Student: What surface does the binder cover on this target, a secreted protein from Enterobacteriaceae?

The target sequence: MRGIIFLLAVFSACSAWADGFTVKCGGYTMVANQGELSTINGERVTSQKITELGTNGLKVDMGLMPAKDGNNYGFEYIRRPGTETRFLNVQLLQNSMDAPKIIGSFPCKKVAG

The starting minibinder, 82 residues long: QEKKKVRLYIPFDEKAMKNLRKRFGNSSAKIREWFLDLMFVKLGAKVVGVNVYEAEMTDEQFEEFKREYKEVTGVDEIQVLN

The predicted pose of the binder on its target:
Amino acid sequence: MRGIIFLLAVFSACSAWADGFTVKCGGYTMVANQGELSTINGERVTSQKITELGTNGLKVDMGLMPAKDGNNYGFEYIRRPGTETRFLNVQLLQNSMDAPKIIGSFPCKKVAG
Amino acid sequence: QEKKKVRLYIPFDEKAMKNLRKRFGNSSAKIREWFLDLMFVKLGAKVVGVNVYEAEMTDEQFEEFKREYKEVTGVDEIQVLN
Repeated sequence: MRGIIFLLAVFSACSAWADGFTVKCGGYTMVANQGELSTINGERVTSQKITELGTNGLKVDMGLMPAKDGNNYGFEYIRRPGTETRFLNVQLLQNSMDAPKIIGSFPCKKVAG
Repeated sequence: QEKKKVRLYIPFDEKAMKNLRKRFGNSSAKIREWFLDLMFVKLGAKVVGVNVYEAEMTDEQFEEFKREYKEVTGVDEIQVLN
């Protein structure tokens, strides 16, 4: 388990954000660690793109394909720069580039990291 | 042989999921591990969007990738975004 995921996360260039964090956002728990793909409710995401935003801001775009329920999900975690405001946007993904179906936008509390 | 930059959008539709469950049981973790190995280890892709992967490959490497994807998922067509 560690070898493939560890190697892939290293190439994703997780740069300036800290040693990782855990947030709870509605019914979702996201665990992010530097150099690794994040998990959503214990499930390892299959795509992740990290963008640093201004002063301590962060955007983590993730795809989970498949989730345990068999669906494909997109997650967008945002920490607004210069604030402690954190959100997770959740979408059900289609099998093409058609518009995804919005599940919701959930405020987050940082619970570790 | 010359390498071309290829962008791929790869969702798992119902046909792919049926075949993946048959091959890996109901283990989404094993399916994800297979897929991550295929995309990041074998193909050397990088992520450029949600479920959007970009890799440099020759035509032969792309055909080999498509053969493995079809063998496992039963899906012939992969959406290319380039």

Tutor: It covers the target's strand at Thr46 and Ser47, the preceding loop with Glu43, and another loop with Met65 and Pro66. All structures and binding effects here come from computation, not from laboratory measurement.

Student: Is the first trial, arginine 32 to glutamate, likely to hurt the interaction?

Tutor: Yes, it likely does. Arg32, on the binder's second helix, forms a salt bridge with target Glu43 and hydrogen bonds to the backbone of Arg44 and Pro66. The variant has no reliable placement, plausibly because glutamate repels Glu43 and cannot donate those bonds.

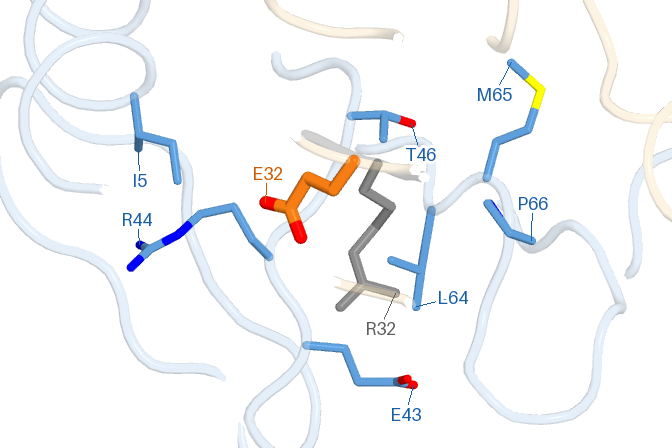
Arginine 32 to glutamate, overlaid on the earlier pose near Glu43 and Pro66, with the old side chain gray, the new orange and target residues blue. Only one of the repeated predictions is pictured each time, with dashes for its possible hydrogen bonds; some don't hold up in repeat predictions, and the text doesn't count them.

Student: Verdict on arginine 32 to isoleucine with leucine 36 to asparagine?

Tutor: Predicted detrimental, with the binder's position uncertain. Isoleucine cannot make arginine's polar bonds, and asparagine replaces a nonpolar contact with target Thr46. Either could be responsible.

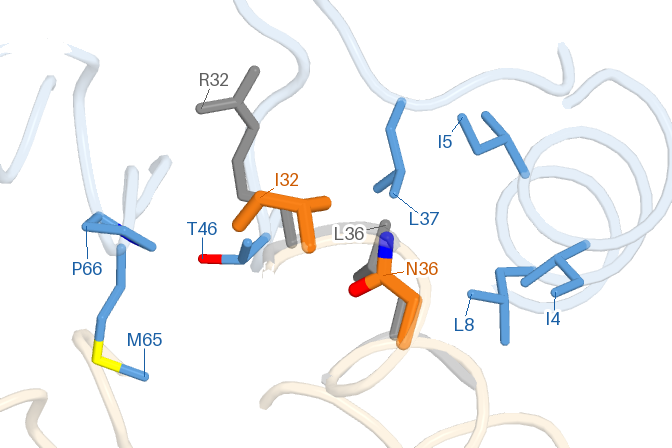
Arginine 32 to isoleucine and leucine 36 to asparagine, overlaid near target Leu37, Thr46 and Pro66.

Student: What do phenylalanine 12 to asparagine and asparagine 51 to leucine do to engagement?

Tutor: They probably weaken it. Both binder loop residues originally touch target Met65; Phe12 also meets Pro66, and Asn51 hydrogen-bonds to Ser47 through backbone. No dependable complex emerges, and the two effects cannot be separated.

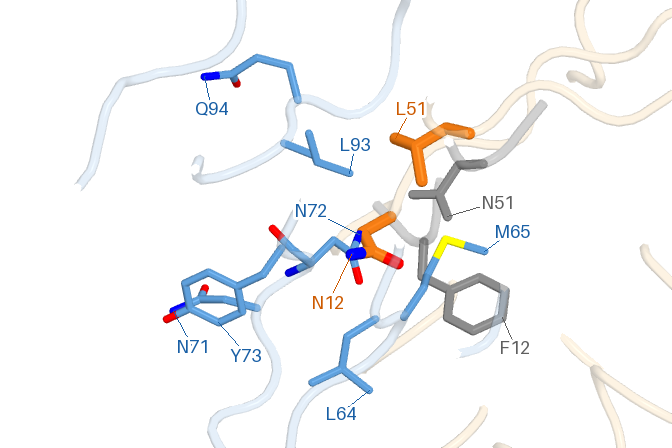
Phenylalanine 12 to asparagine and asparagine 51 to leucine, overlaid near target Met65 and Asn72.

Student: Is arginine 32 to glutamine favourable or unfavourable?

Tutor: Unfavourable, by prediction, with no settled pose. Glutamine can donate hydrogen bonds, but is shorter and uncharged, so polarity alone seems insufficient.

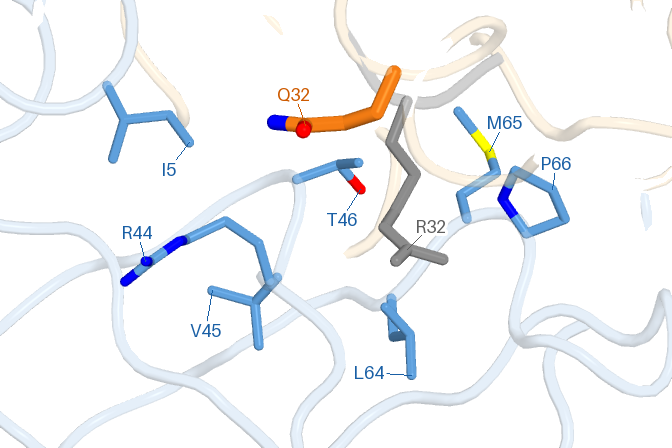
Arginine 32 to glutamine, overlaid near target Arg44, Thr46 and Pro66.

Student: Would arginine 32 to lysine hurt?

Tutor: No, the interaction probably stays about the same. Lysine keeps the bond to target Arg44's backbone and the Thr46 contact, but loses the salt bridge and the Pro66 bond. The binder shifts, and its Ser28 gains a bond to target Gly70's backbone. A long, positive side chain may matter more than that particular salt bridge. The working design keeps arginine.

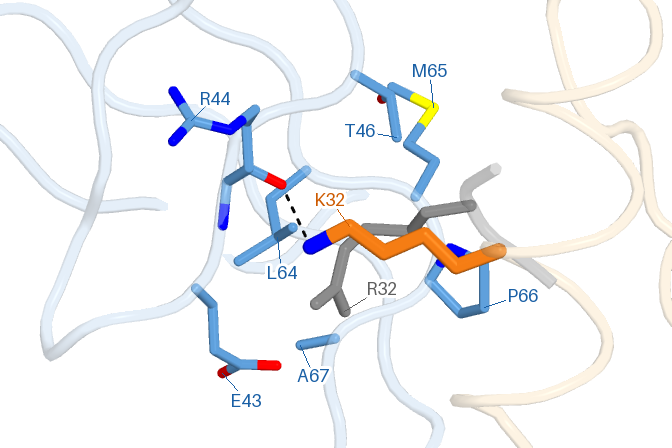
Arginine 32 to lysine, with target Glu43, Arg44 and Thr46.

Student: Your verdict on phenylalanine 35 to alanine?

Tutor: Likely detrimental. Phe35, on the second helix, rests against target Thr46 and Met65. The variant cannot be placed with confidence; alanine presumably leaves too much space unfilled.

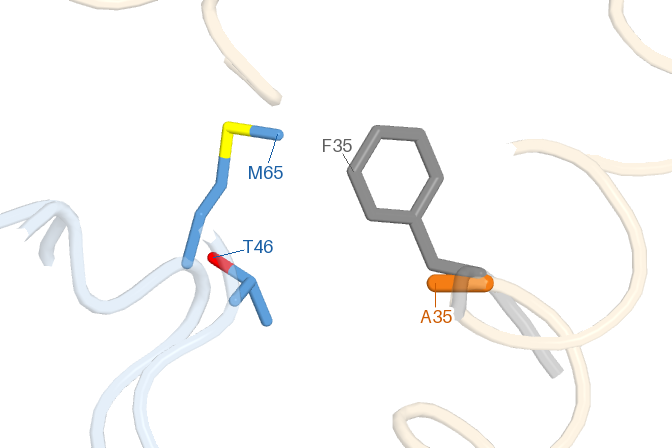
Phenylalanine 35 to alanine, overlaid near target Thr46 and Met65.

Student: Predict the consequence of leucine 36 to tryptophan.

Tutor: Probably weaker engagement. Leu36 touches target Thr46, and the much larger ring may not fit there, though without a trustworthy pose that remains a guess.

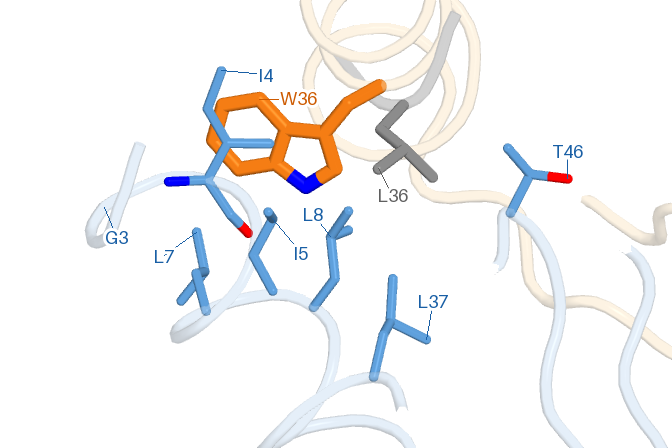
Leucine 36 to tryptophan, overlaid near target Ile4, Leu37 and Thr46.

Student: Is serine 28 to leucine with valine 48 to glutamate favourable?

Tutor: It is predicted unfavourable, with no clear binding arrangement. The binder's helical Ser28 lies against target Pro66, while its strand residue Val48 only grazes Lys49. Added bulk or added charge could be the cause.

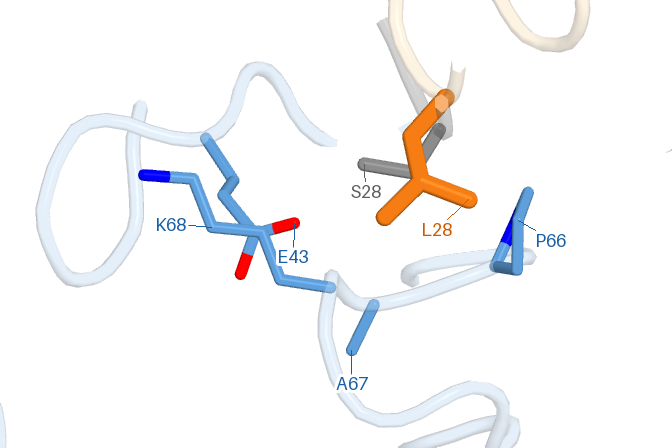
Serine 28 to leucine, with target Pro66, Ala67 and Lys68.

Student: Is phenylalanine 35 to leucine likely to hurt?

Tutor: No, it should help greatly, and it joins the working design. Leucine keeps the target Thr46 contact but loses Met65, so contacts alone do not explain the gain. Perhaps a medium-sized nonpolar side chain fits better than either a ring or alanine's methyl group.

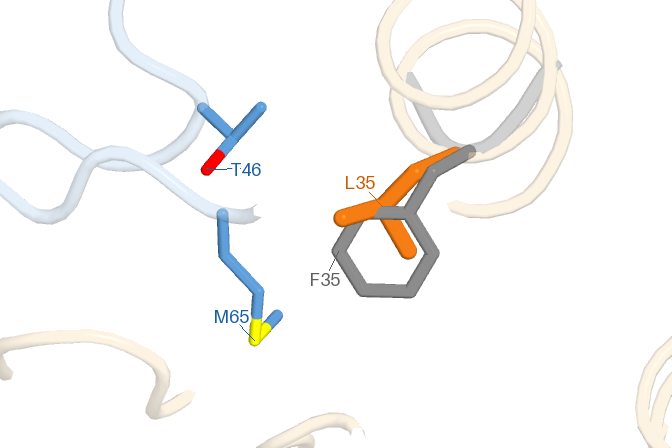
Phenylalanine 35 to leucine, with target Thr46 and Met65.

Student: Verdict on phenylalanine 12 to tyrosine with arginine 32 to threonine?

Tutor: Predicted strongly detrimental, leaving the pose unresolved. Tyrosine adds a hydroxyl to a ring beside target Met65 and Pro66, and threonine lacks arginine's reach and charge. Earlier results make threonine suspect, but tyrosine is untested alone.

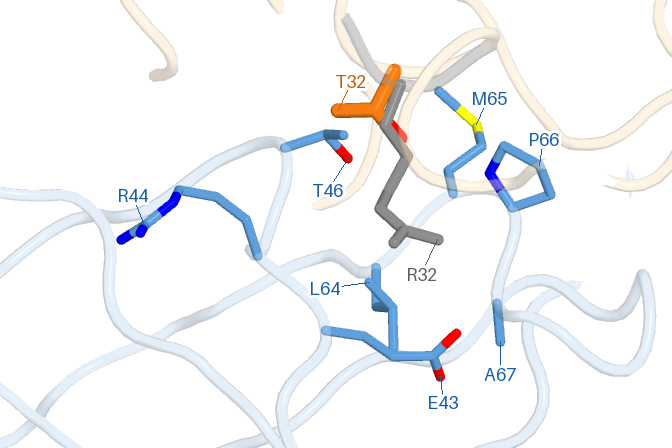
Arginine 32 to threonine, overlaid near target Glu43, Arg44 and Pro66.

Student: How do proline 11 to leucine and isoleucine 31 to methionine affect engagement?

Tutor: They probably strengthen it, and both enter the working design. In the binder's loop, Pro11 touches only target Asn95, whereas leucine also reaches Asn72, Leu93 and Gln94. Met31 meets Pro66 as isoleucine does. The binder's Leu35 gains target Met65, while its Tyr9 loses Ser96. Leucine's wider coverage could explain the gain, but neither substitution is isolated.

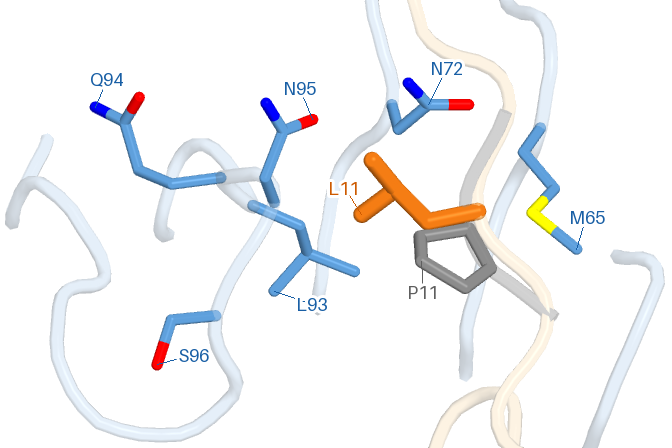
Proline 11 to leucine, with target Asn72, Leu93, Gln94 and Asn95.

Student: Is leucine 11 to glutamine with leucine 35 to glutamate favourable or not?

Tutor: Highly unfavourable in the prediction, with no credible placement. Polar groups replace the leucines facing target Leu93 and Met65. Burying them is probably costly, though their shares are unknown.

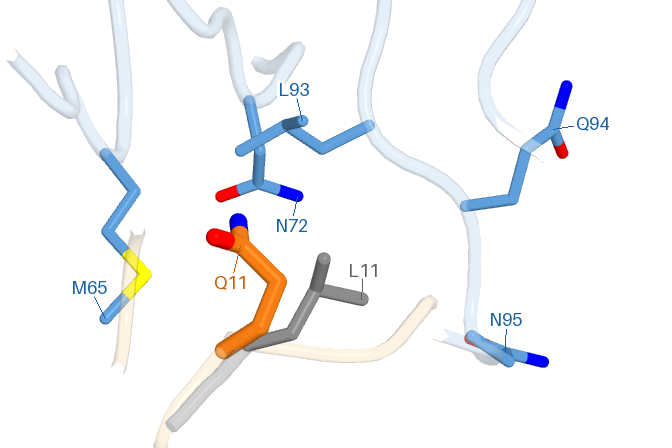
Leucine 11 to glutamine, overlaid near target Asn72, Leu93 and Asn95.

Student: Would tyrosine 53 to glutamate hurt?

Tutor: Yes, probably badly. Tyr53, on the binder's third strand, hydrogen-bonds to target Thr46's backbone and leans on Ser47. Glutamate loses that bond and only brushes Ser47. The binder shifts, and its Asn51 loses the backbone bond to Ser47.

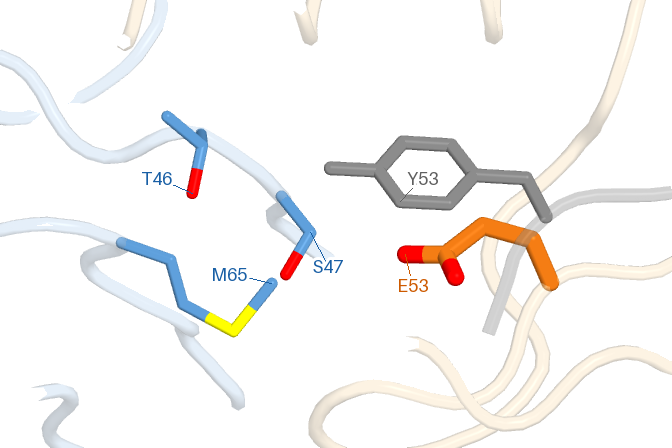
Tyrosine 53 to glutamate, with target Thr46, Ser47 and Met65.

Student: And the verdict on arginine 32 to leucine?

Tutor: Expected to be very detrimental, with an uncertain pose. Leucine offers nonpolar surface but nothing to bond with target Glu43 or the nearby backbone, again suggesting a need for length and positive charge.

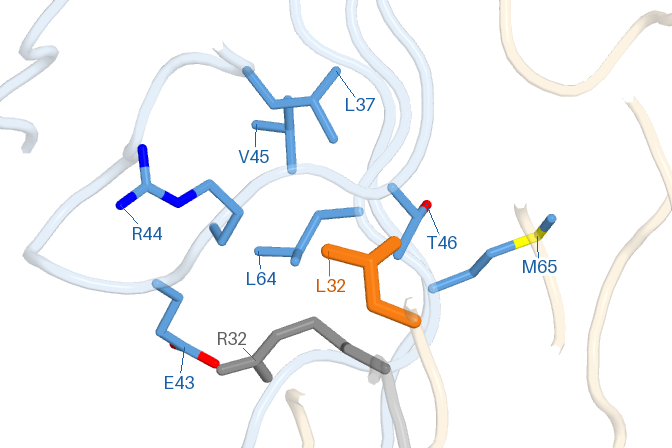
Arginine 32 to leucine, with target Glu43, Arg44 and Thr46.

Student: Predict the effect of tyrosine 53 to serine.

Tutor: Probably far weaker engagement, and no convincing complex. Serine keeps a hydroxyl, but presumably cannot reach target Thr46 or cover Ser47 without the ring.

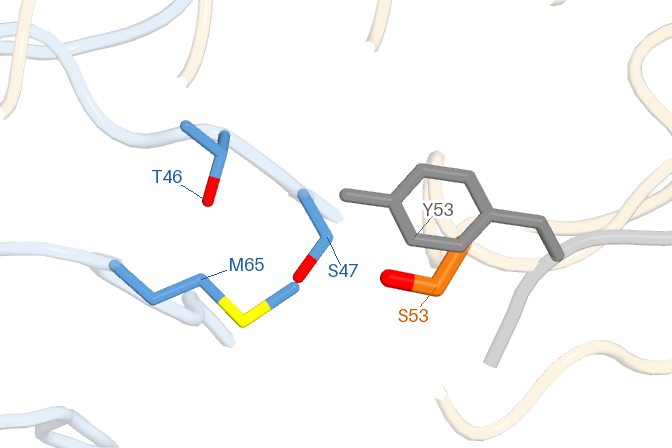
Tyrosine 53 to serine, overlaid near target Thr46 and Ser47.

Student: Is leucine 35 to glutamine with phenylalanine 40 to glutamine favourable?

Tutor: It is computed to be strongly unfavourable. Gln35 keeps target Thr46 but loses Met65. Gln40 bonds to the backbone of Thr46, which Phe40 scarcely touches, yet the binder's Asn51 loses its bonds to Ser47. A new hydrogen bond apparently cannot offset the losses from this pair.

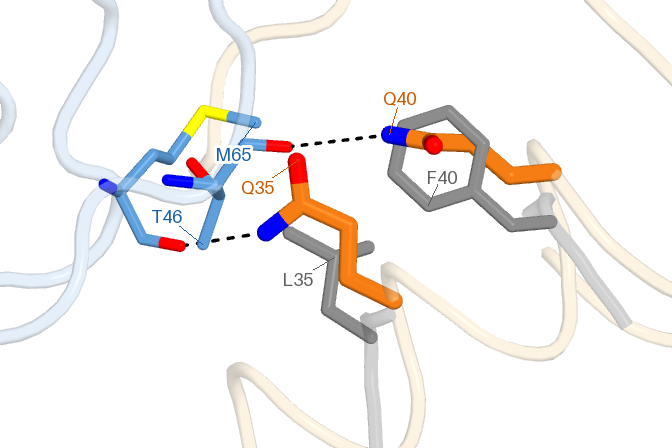
Leucine 35 to glutamine and phenylalanine 40 to glutamine, with target Thr46 and Met65.

Student: Is leucine 36 to isoleucine likely to hurt?

Tutor: No, it should help, and the working design takes it. Isoleucine retains leucine's contacts with target Leu37 and Thr46 and adds Ile4. The binder's Val50 and Asn51 gain target Leu93, though Val50 loses Met62. Different branching at the same size seems to suit this nonpolar patch.

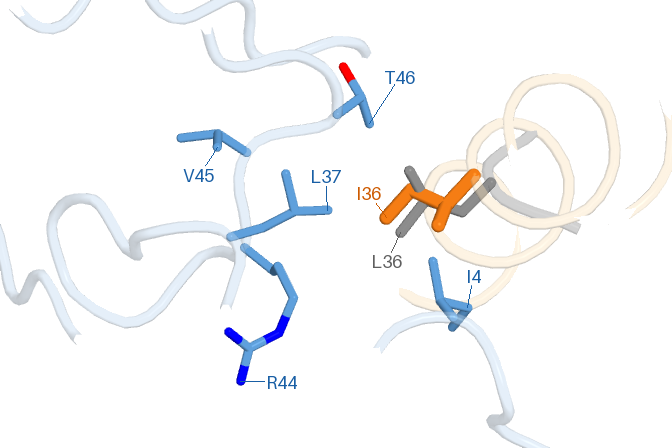
Leucine 36 to isoleucine, with target Ile4, Leu37 and Thr46.

Student: Which design is best overall?

Tutor: That one, carrying Leu11, Met31, Leu35 and Ile36. It is predicted to bind far better than the start, with a confidently modelled interface.

Its sequence: QEKKKVRLYILFDEKAMKNLRKRFGNSSAKMREWLIDLMFVKLGAKVVGVNVYEAEMTDEQFEEFKREYKEVTGVDEIQVLN

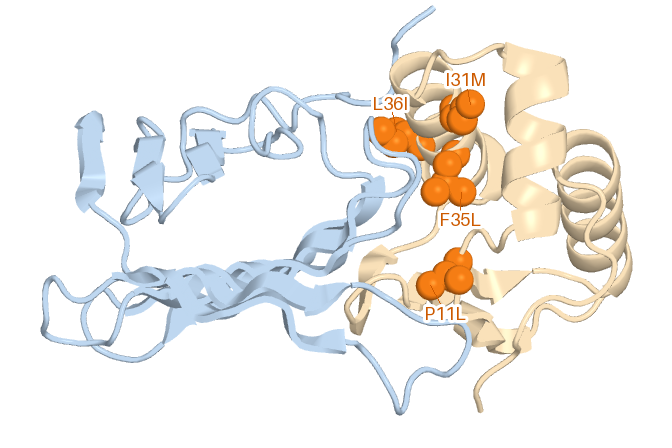
The final complex, with the target pale blue, the binder pale orange and the changed side chains as orange spheres.

Student: So what does this target want from a binder?

Tutor: The predictions favour a long, positive side chain at binder position 32, facing target Glu43 and the neighbouring backbone, and tyrosine at 53, reaching Thr46 and Ser47. They favour medium-sized nonpolar residues around target Thr46: leucine at 35 and isoleucine at 36. Leu11 by target Leu93 and Met31 by Pro66 are supported only together, and Phe12 covers Met65 and Pro66 but is never changed alone.

They argue against acidic or uncharged replacements at 32, alanine at 35, tryptophan at 36, and glutamate or serine at 53. Polar residues at 11, 12, 35 and 36 also look risky, although that evidence comes only from paired substitutions.